The starting design was a 68-residue minibinder of three helices and a short strand, modelled against a universal stress protein.

Target sequence: MFKHLLVPTDGSALSKAAIQLAVKLAAESGAKVTGLHVIPEFRVLAYGTEMIADNEDRVIQAARHHADDYLAVITKAAAQAGVECNTIATNRAHPYDAIINVADEQECDLIVMASHGRSGMRALLLGSETQKVLTHSQIPVLVVRQPA

Starting binder: NLSEEEKEEKKRKAFKKLLKFLRKYHERGGRISASEVKKMEKEVDGLEVMAVNPKALGILLEAEEEEQ

Predicted structure:
């Protein structure tokens, strides 16, 4: 059975559904989960060369608070189910790349993630980052879709 | 249509079937027949949203081409 599930979250309702499914799977199999939030890479230069920012530290802190809020969803769900849980917030230009690299670094054996898909052709139902994960992943990916 | 109790029972059954499929997938190192994948997809229709990575399951892509 799978031993370590990676669960990306962006705070959306569908990513919360992916968290619930992943935690249930982990509880039944004795696996652990890692929640991942990818903070968009943001170059904020206080010194007026590329961008003007009055409160660079506040922008970074706000992004960190959002990451903490999003990751708390899986932390709370895992605690309620008695599932071992870790969380990672990382800065990357491309969320799909962060997902693939973290899964490898943490030795995850399953990715459980949300889709933006609808009925119809499968390639057209998935968000661009999810499609990229499916294309590049070397481990299985379980995609959670909104009900029809 | 379905009562809330019936909806929850359908989800519980679908979840158990998903567990069996994932266990089999793992035990076989990802070698699962196209018919087994197709059966699993029908059996988990009671969950909110499901999909499996076609590349990681290789067999899914081949099965879709062969069945058409």
């Amino acid at each position: 059975m799978f031993k370590h599930l990676l669960v990306p979250t962006d705070g959306s309702a569908l990513s919360k559904a992916a968290i619930q499914l992943a935690v249930k799977l982990a509880a039944e199999s004795g696996a652990k989960v890692t929640g991942l939030h990818v903070i968009p890479e943001f170059r904020v230069l206080a010194y007026g060369t590329e961008m003007i920012a009055d409160n660079e530290d506040r922008v970074i802190q706000a992004a960190r608070h959002h990451a903490d809020d999003y990751l708390a969803v899986i932390t709370k769900a895992a605690a309620q189910a008695g599932v071992e849980c870790n969380t990672i917030a990382t800065n990357r230009a491309h969320p799909y790349d962060a997902i693939i690299n973290v899964a490898d670094e943490q030795e995850c054996d399953l990715i459980v993630m949300a889709s933006h898909g609808r009925s119809g052709m499968r390639a057209l139902l998935l968000g661009s980052e999810t499609q990229k994960v499916l294309t590049h992943s070397q481990i299985p990916v379980l995609v959670v879709r909104q009900p029809a | 249509n379905l009562s809330e109790e019936e909806k929850e029972e359908k989800k519980r059954k679908a979840f158990k079937k998903l567990l069996k499929f994932l266990r089999k997938y793992h035990e076989r190192g990802g070698r699962i027949s196209a018919s087994e994948v197709k059966k699993m997809e029908k059996e988990v229709d009671g969950l909110e949203v499901m999909a499996v990575n076609p590349k990681a399951l290789g067999i899914l892509l081949e099965a879709e081409e062969e069945e058409q």

The binder's first helix laid Phe15, Leu18, Leu19 and Leu22 across a largely hydrophobic surface that included target Phe2, Leu21, Leu25 and Leu142. Binder Ala51 and Asn53 made backbone hydrogen bonds with Val143 and Val141 of a target strand, and the third helix touched target Thr135 and Pro140. All structures and effects described here were computed, not measured. Each design was compared with the template, the best design up to that point.

## Design 1

F15Y/E48P lowered predicted affinity, and the binder could not be placed reliably. Binder Phe15 had rested against target Leu21, Lys24, Leu25 and Glu28, and binder Glu48 against target Pro147. Either the added hydroxyl or proline's restricted backbone may have been responsible.

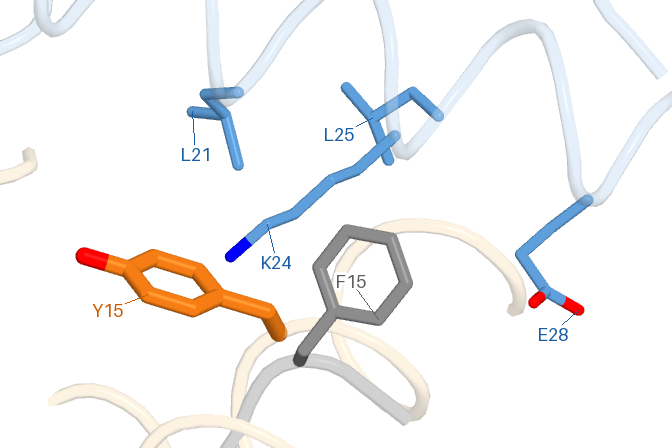
F15Y overlaid on the template's pose, with the old side chain gray, the new one orange, and target Leu21, Lys24, Leu25 and Glu28 blue. Only one of the repeated predictions is pictured each time, with dashes for its possible hydrogen bonds; the text counts only contacts that most of the models share.

## Design 2

With M50L/A51F/L57R, predicted affinity was much higher, and this design became the template. The binder shifted, and its Leu50 took over the backbone bond to target Val143. Binder Phe51 covered target Pro140 and Leu142, a nonpolar surface suited to an aromatic ring. Binder Arg57, replacing a leucine without stable contacts, hydrogen-bonded to the backbone of target Leu134, Thr135 and Ser137, where a helix end probably offers free carbonyls. The gain could not be assigned to one mutation.

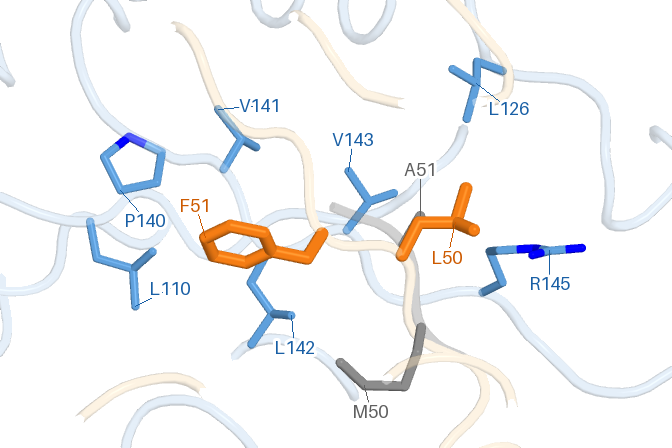
M50L and A51F beside target Pro140, Leu142, Val143 and Arg145.

## Design 3

Predicted affinity was lower for F51L/L61Y. Binder Leu51 still reached target Leu142 but not Pro140, and binder Tyr61 lost the contact that leucine had made with target Leu134. Both changes appeared to reduce hydrophobic packing.

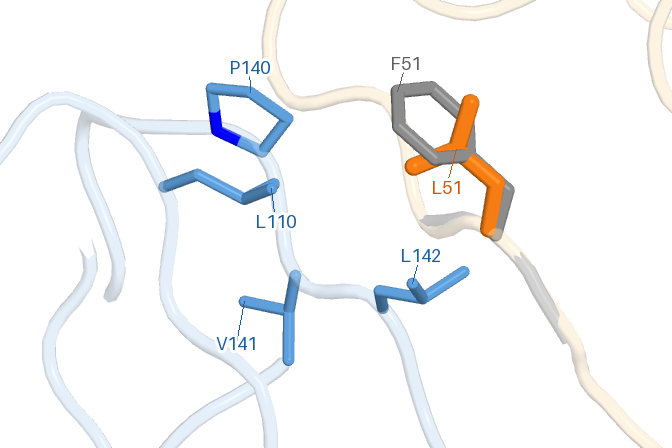
F51L near target Leu110, Pro140 and Leu142.

## Design 4

F51A/R57K gave a much lower predicted affinity. Binder Ala51 touched target Val143 instead of Pro140 and Leu142, while lysine, with fewer hydrogen-bond donors, reproduced none of arginine's bonds. The binder also moved, breaking the backbone pairing of its Val52 with target Val141.

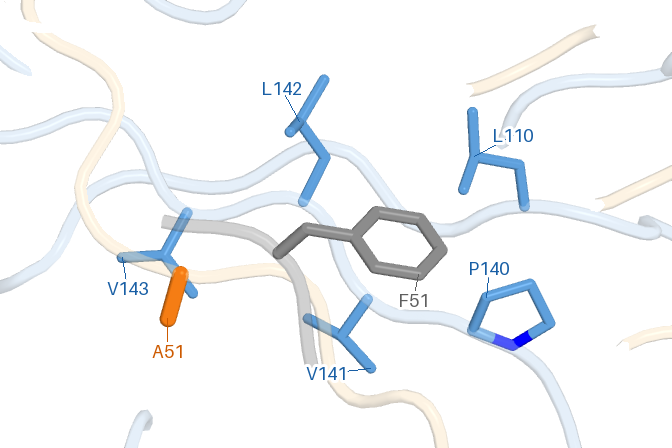
F51A with target Pro140, Leu142 and Val143.

## Design 5

L18Y/L22I/L61G sharply lowered predicted affinity and left the binding mode uncertain. In the template, binder Leu18 had contacted target Leu21 and Leu142, binder Leu22 target Phe2 and Leu25, and binder Leu61 target Leu134. Altered side-chain shapes may have spoiled this fit, and glycine may have weakened the third helix.

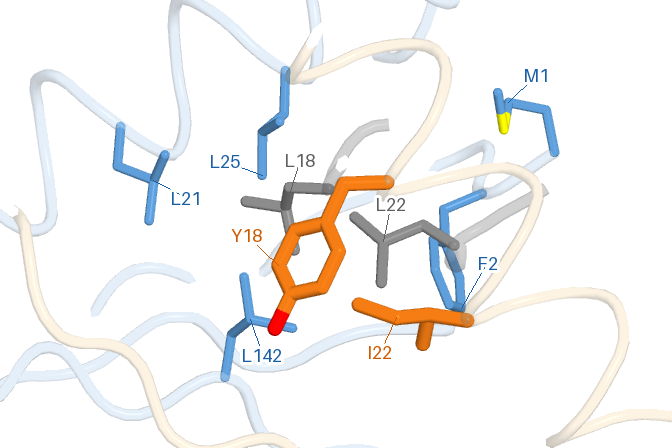
L18Y and L22I among target Phe2, Leu21, Leu25 and Leu142.

## Design 6

For L18V/R23V/V49A, predicted affinity was far lower. Binder Val23 still touched target Met1, but binder Val18 lost its contacts and Ala49 no longer reached target Val144. The shorter side chains probably left gaps, which a new salt bridge from binder Asp45 to target Arg145 did not offset.

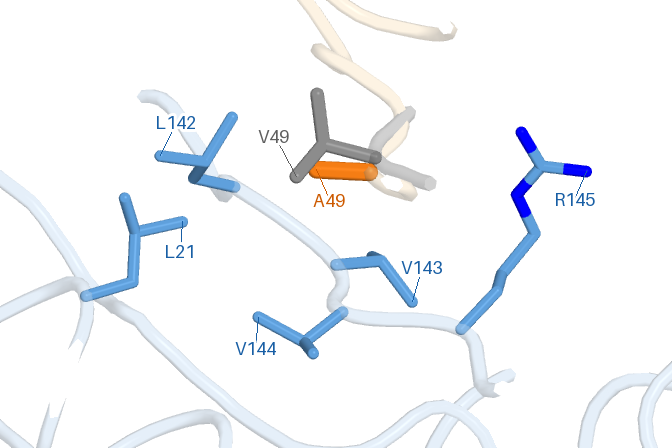
V49A near target Leu21, Leu142 and Val144.

## Design 7

E48M/L50D left predicted affinity about the same and was not carried forward. Both positions kept their backbone bonds, and binder Asp50 added a salt bridge to target Arg145. Lost packing elsewhere, on target Leu21 and Val144, may have cancelled any benefit.

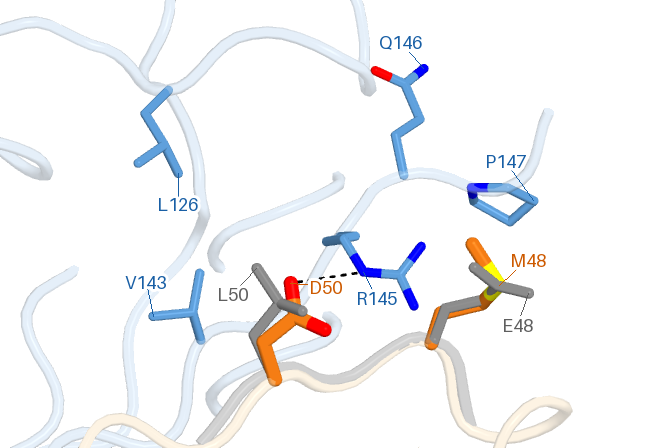
E48M and L50D alongside target Val143, Arg145 and Pro147.

## Design 8

Predicted affinity was much lower after L19A/L22A/L61E, and no dependable pose emerged. The replaced leucines had contacted target Glu28, Phe2, Leu25 and Leu134. Alanine would cover less of this mostly nonpolar surface, and glutamate would bring a charge to it.

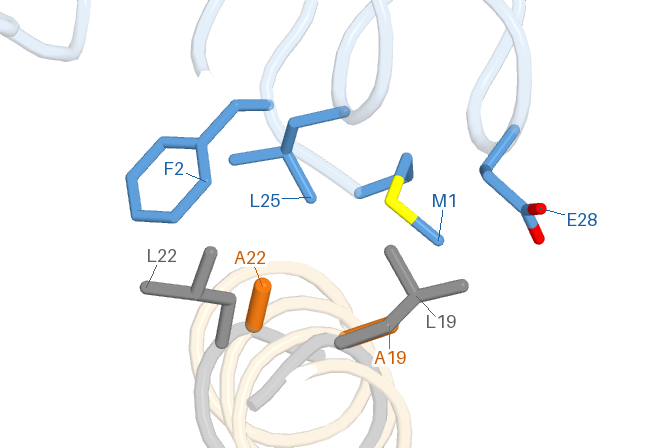
L19A and L22A with target Phe2, Leu25 and Glu28.

## Design 9

E48R/L50M/F51A lowered predicted affinity substantially. Binder Arg48 put a positive charge beside target Arg145, binder Ala51 only grazed the target strand, and binder Arg57 lost its bonds to target Thr135 and Ser137. Binder Met50 kept its backbone pairing. As in design 4, the missing ring was a plausible cause, although it was not isolated.

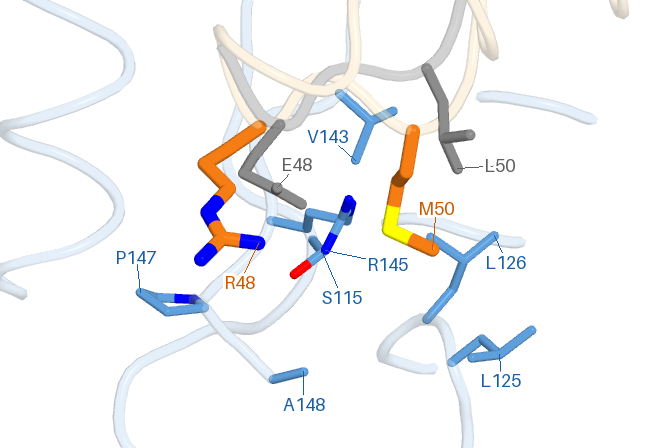
E48R and L50M near target Val143, Arg145 and Pro147.

## Design 10

F15D/L18Y/E48Q had a far lower predicted affinity, with no reliable placement of the binder. Aspartate put a charge where binder Phe15 had covered target Leu21 and Leu25, which was probably costly, and tyrosine may have crowded the neighbouring site.

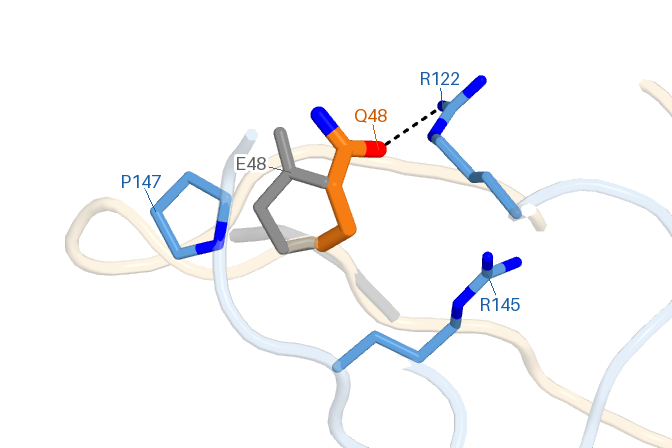
E48Q with target Arg122, Arg145 and Pro147.

## Design 11

Predicted affinity was higher with G46D/E48K, which became the template. Binder Lys48 retained the backbone bond to target Arg145 but lay against target Gln146 instead of Arg145 and Pro147. Binder position 46 made no lasting contact before or after. These small differences did not clearly explain the gain.

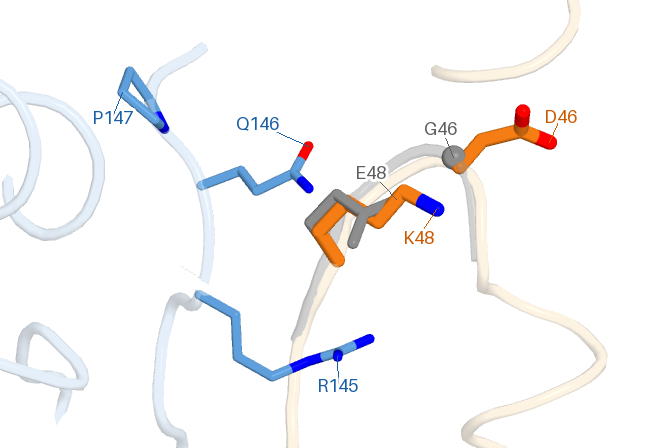
G46D and E48K with target Arg145, Gln146 and Pro147.

## Design 12

K7R/H26K made little difference to predicted affinity, so the template was kept. Binder position 7 stayed out of the interface. Binder Lys26 gave up histidine's hydrogen bond to the target Met1 backbone for contact with target Phe2 and a salt bridge to target Asp109, apparently an even trade.

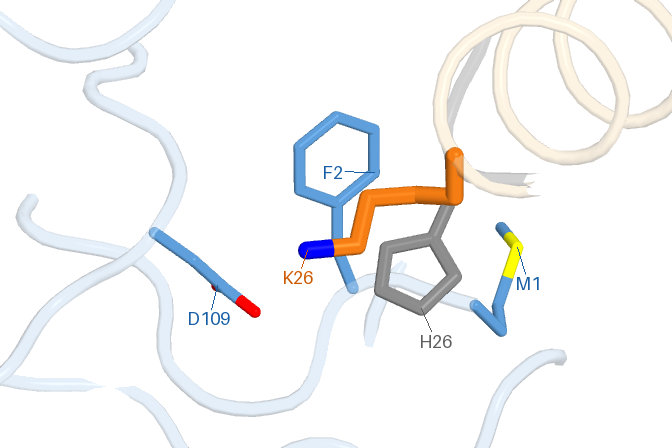
H26K beside target Met1, Phe2 and Asp109.

## Design 13

F15Y/K48Y resulted in a much lower predicted affinity. Binder Tyr15 kept the ring's contacts and added hydrogen bonds to the backbone of target Lys24 and Leu25, while binder Tyr48 stayed bonded to target Arg145. Binder Val49 lost target Val144, but the contacts hardly explained so large a drop. Burying the hydroxyl at position 15 may have cost more than its bonds returned.

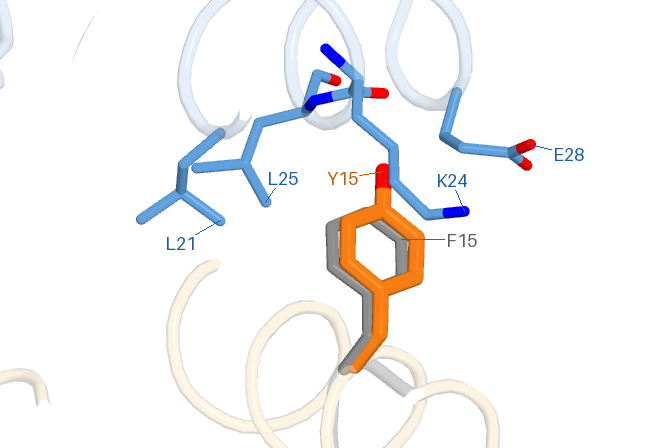
F15Y against target Leu21, Lys24, Leu25 and Glu28.

## Design 14

With K11A/F15Y/L18K, predicted affinity was far lower and the pose was unresolved. Binder Lys11 had only brushed target Ala148. Likelier causes were the hydroxyl at binder position 15 and the charge introduced where binder Leu18 had met target Leu21 and Leu142.

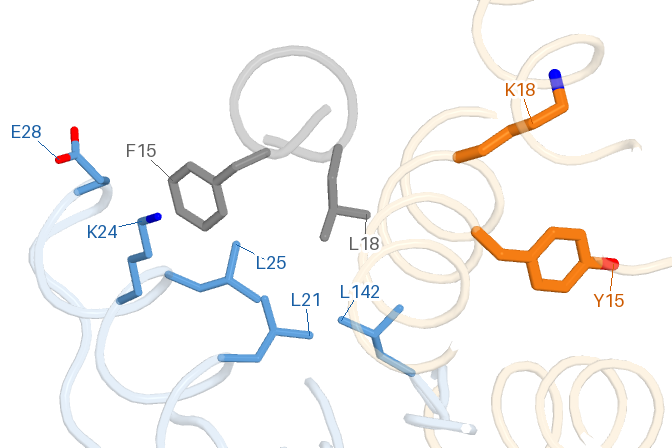
F15Y and L18K overlaid on the template's pose, near target Leu21, Leu25 and Leu142.

## Design 15

Predicted affinity was essentially unchanged by K38R/E64L, and neither mutation was retained. Consistent with this, neither position held a stable target contact before or after.

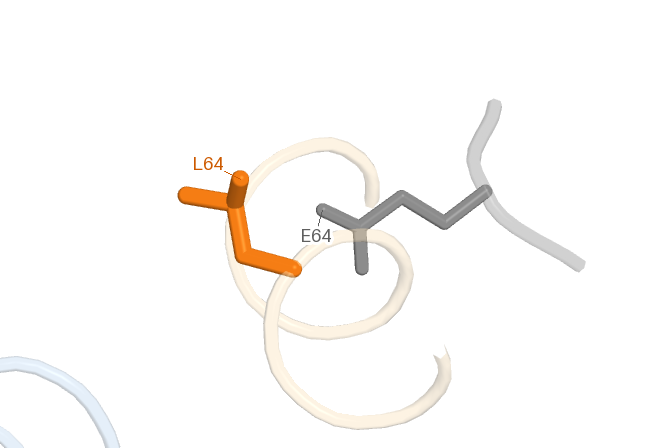
E64L, with the template overlaid on the new pose and no target residue close enough to draw.

## Design 16

E41R/D45E/E64L lowered predicted affinity greatly, and the binder had no trustworthy pose. Of the original residues, only binder Asp45 had touched the target, lightly at Arg145, so the contacts offered little explanation. Because E64L was tolerated in design 15, the second-helix mutations were the likelier cause.

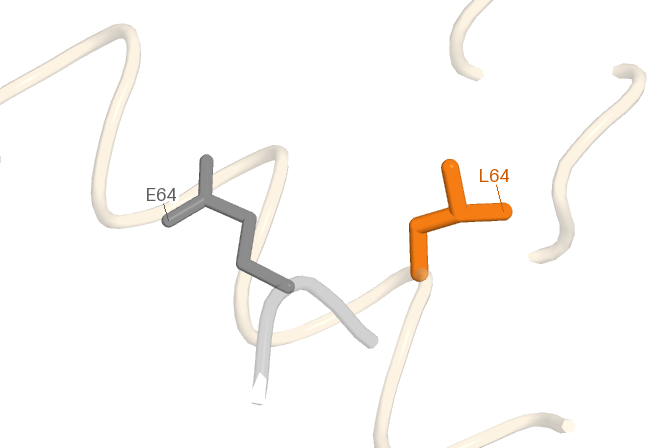
E64L overlaid on the template's pose, with no target residue within drawing range.

## Design 17

H26K/E64L roughly matched the template in predicted affinity and did not replace it. Binder Lys26 again exchanged the hydrogen bond to target Met1 for a salt bridge to target Asp109, and binder Leu64 found no steady partner.

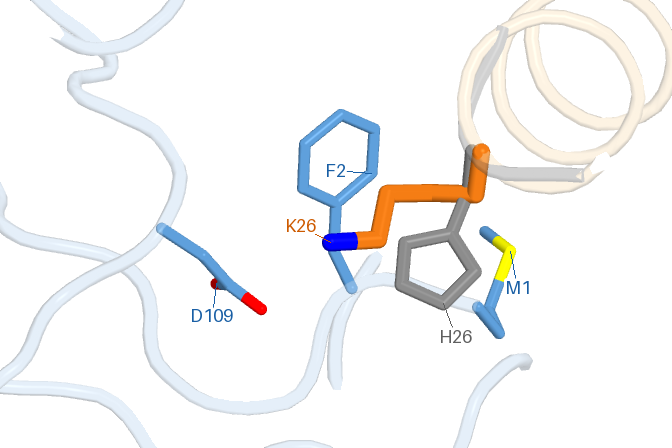
H26K with target Met1, Phe2 and Asp109.

## Design 18

For H26K/E64L/E67Q, predicted affinity was similar to that of the template, which was retained. Binder Lys26 behaved as before. Binder Leu64 now touched target Leu126 and Gln131, and binder Gln67 hydrogen-bonded to the backbone of target Leu125. These peripheral contacts seemed to contribute little.

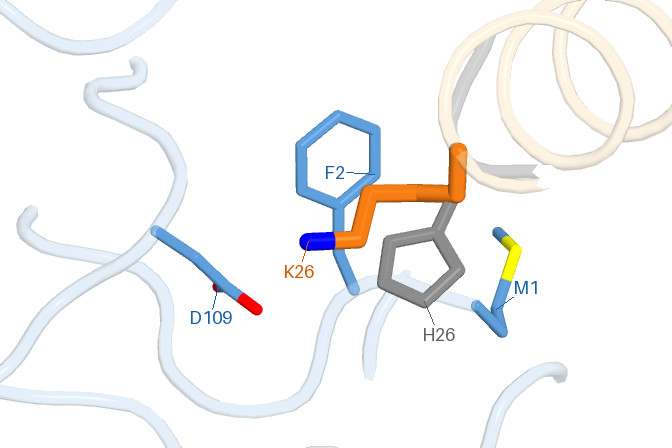
H26K near target Met1, Phe2 and Asp109.

## Design 19

L19E/K48L/L50M led to a much lower predicted affinity. Binder Glu19 faced the like-charged target Glu28, where leucine had packed, and binder positions 48 and 50 lost their backbone bonds to target Arg145 and Val143. Repulsion and weaker strand pairing may both have contributed.

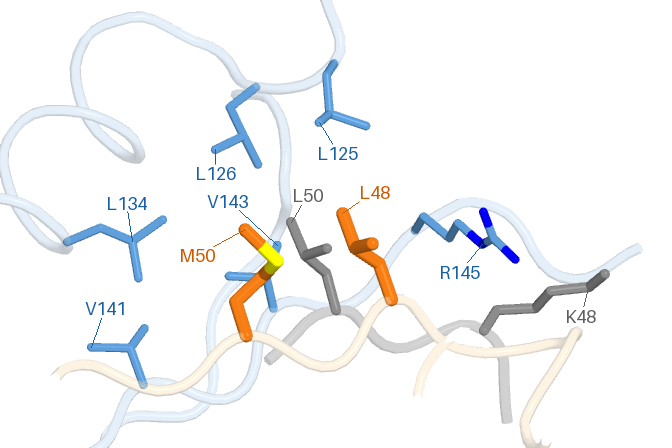
K48L and L50M near target Val143 and Arg145, with the template overlaid on the new pose.

## The final design and the target's preferences

Design 11 was the best overall. It carried G46D/E48K/M50L/A51F/L57R, its interface was modelled with confidence, and its predicted affinity was much higher than that of the starting design.

Final binder: NLSEEEKEEKKRKAFKKLLKFLRKYHERGGRISASEVKKMEKEVDDLKVLFVNPKARGILLEAEEEEQ

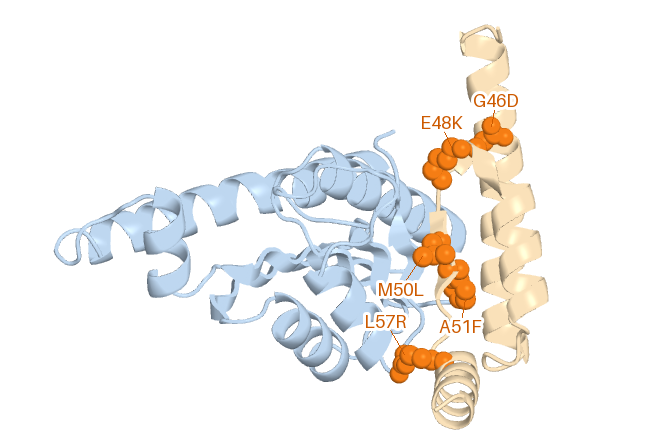
The final complex, with the target pale blue, the binder pale orange and side chains that differ from the start as orange spheres.

The predictions favored a nonpolar face on the binder's first helix, with Phe15, Leu18, Leu19 and Leu22 covering the patch around target Phe2, Leu21 and Leu25. They also favored backbone pairing of binder positions 48, 50 and 52 with target Arg145, Val143 and Val141. Alongside this pairing, the preferred binder side chains were Val49 against target Leu142 and Val144, an aromatic Phe51 over target Pro140 and Leu142, and Arg57 donating hydrogen bonds to the target backbone around Thr135.

Binder positions 26, 48, 50 and 64 tolerated some variation, but extra salt bridges and peripheral contacts brought no evident gain. Although mutations were always tested in combination, the predictions argued against smaller or charged residues at the binder's hydrophobic anchors, tyrosine at positions 15 or 18, a negative charge facing target Glu28, and changes that loosened the strand pairing.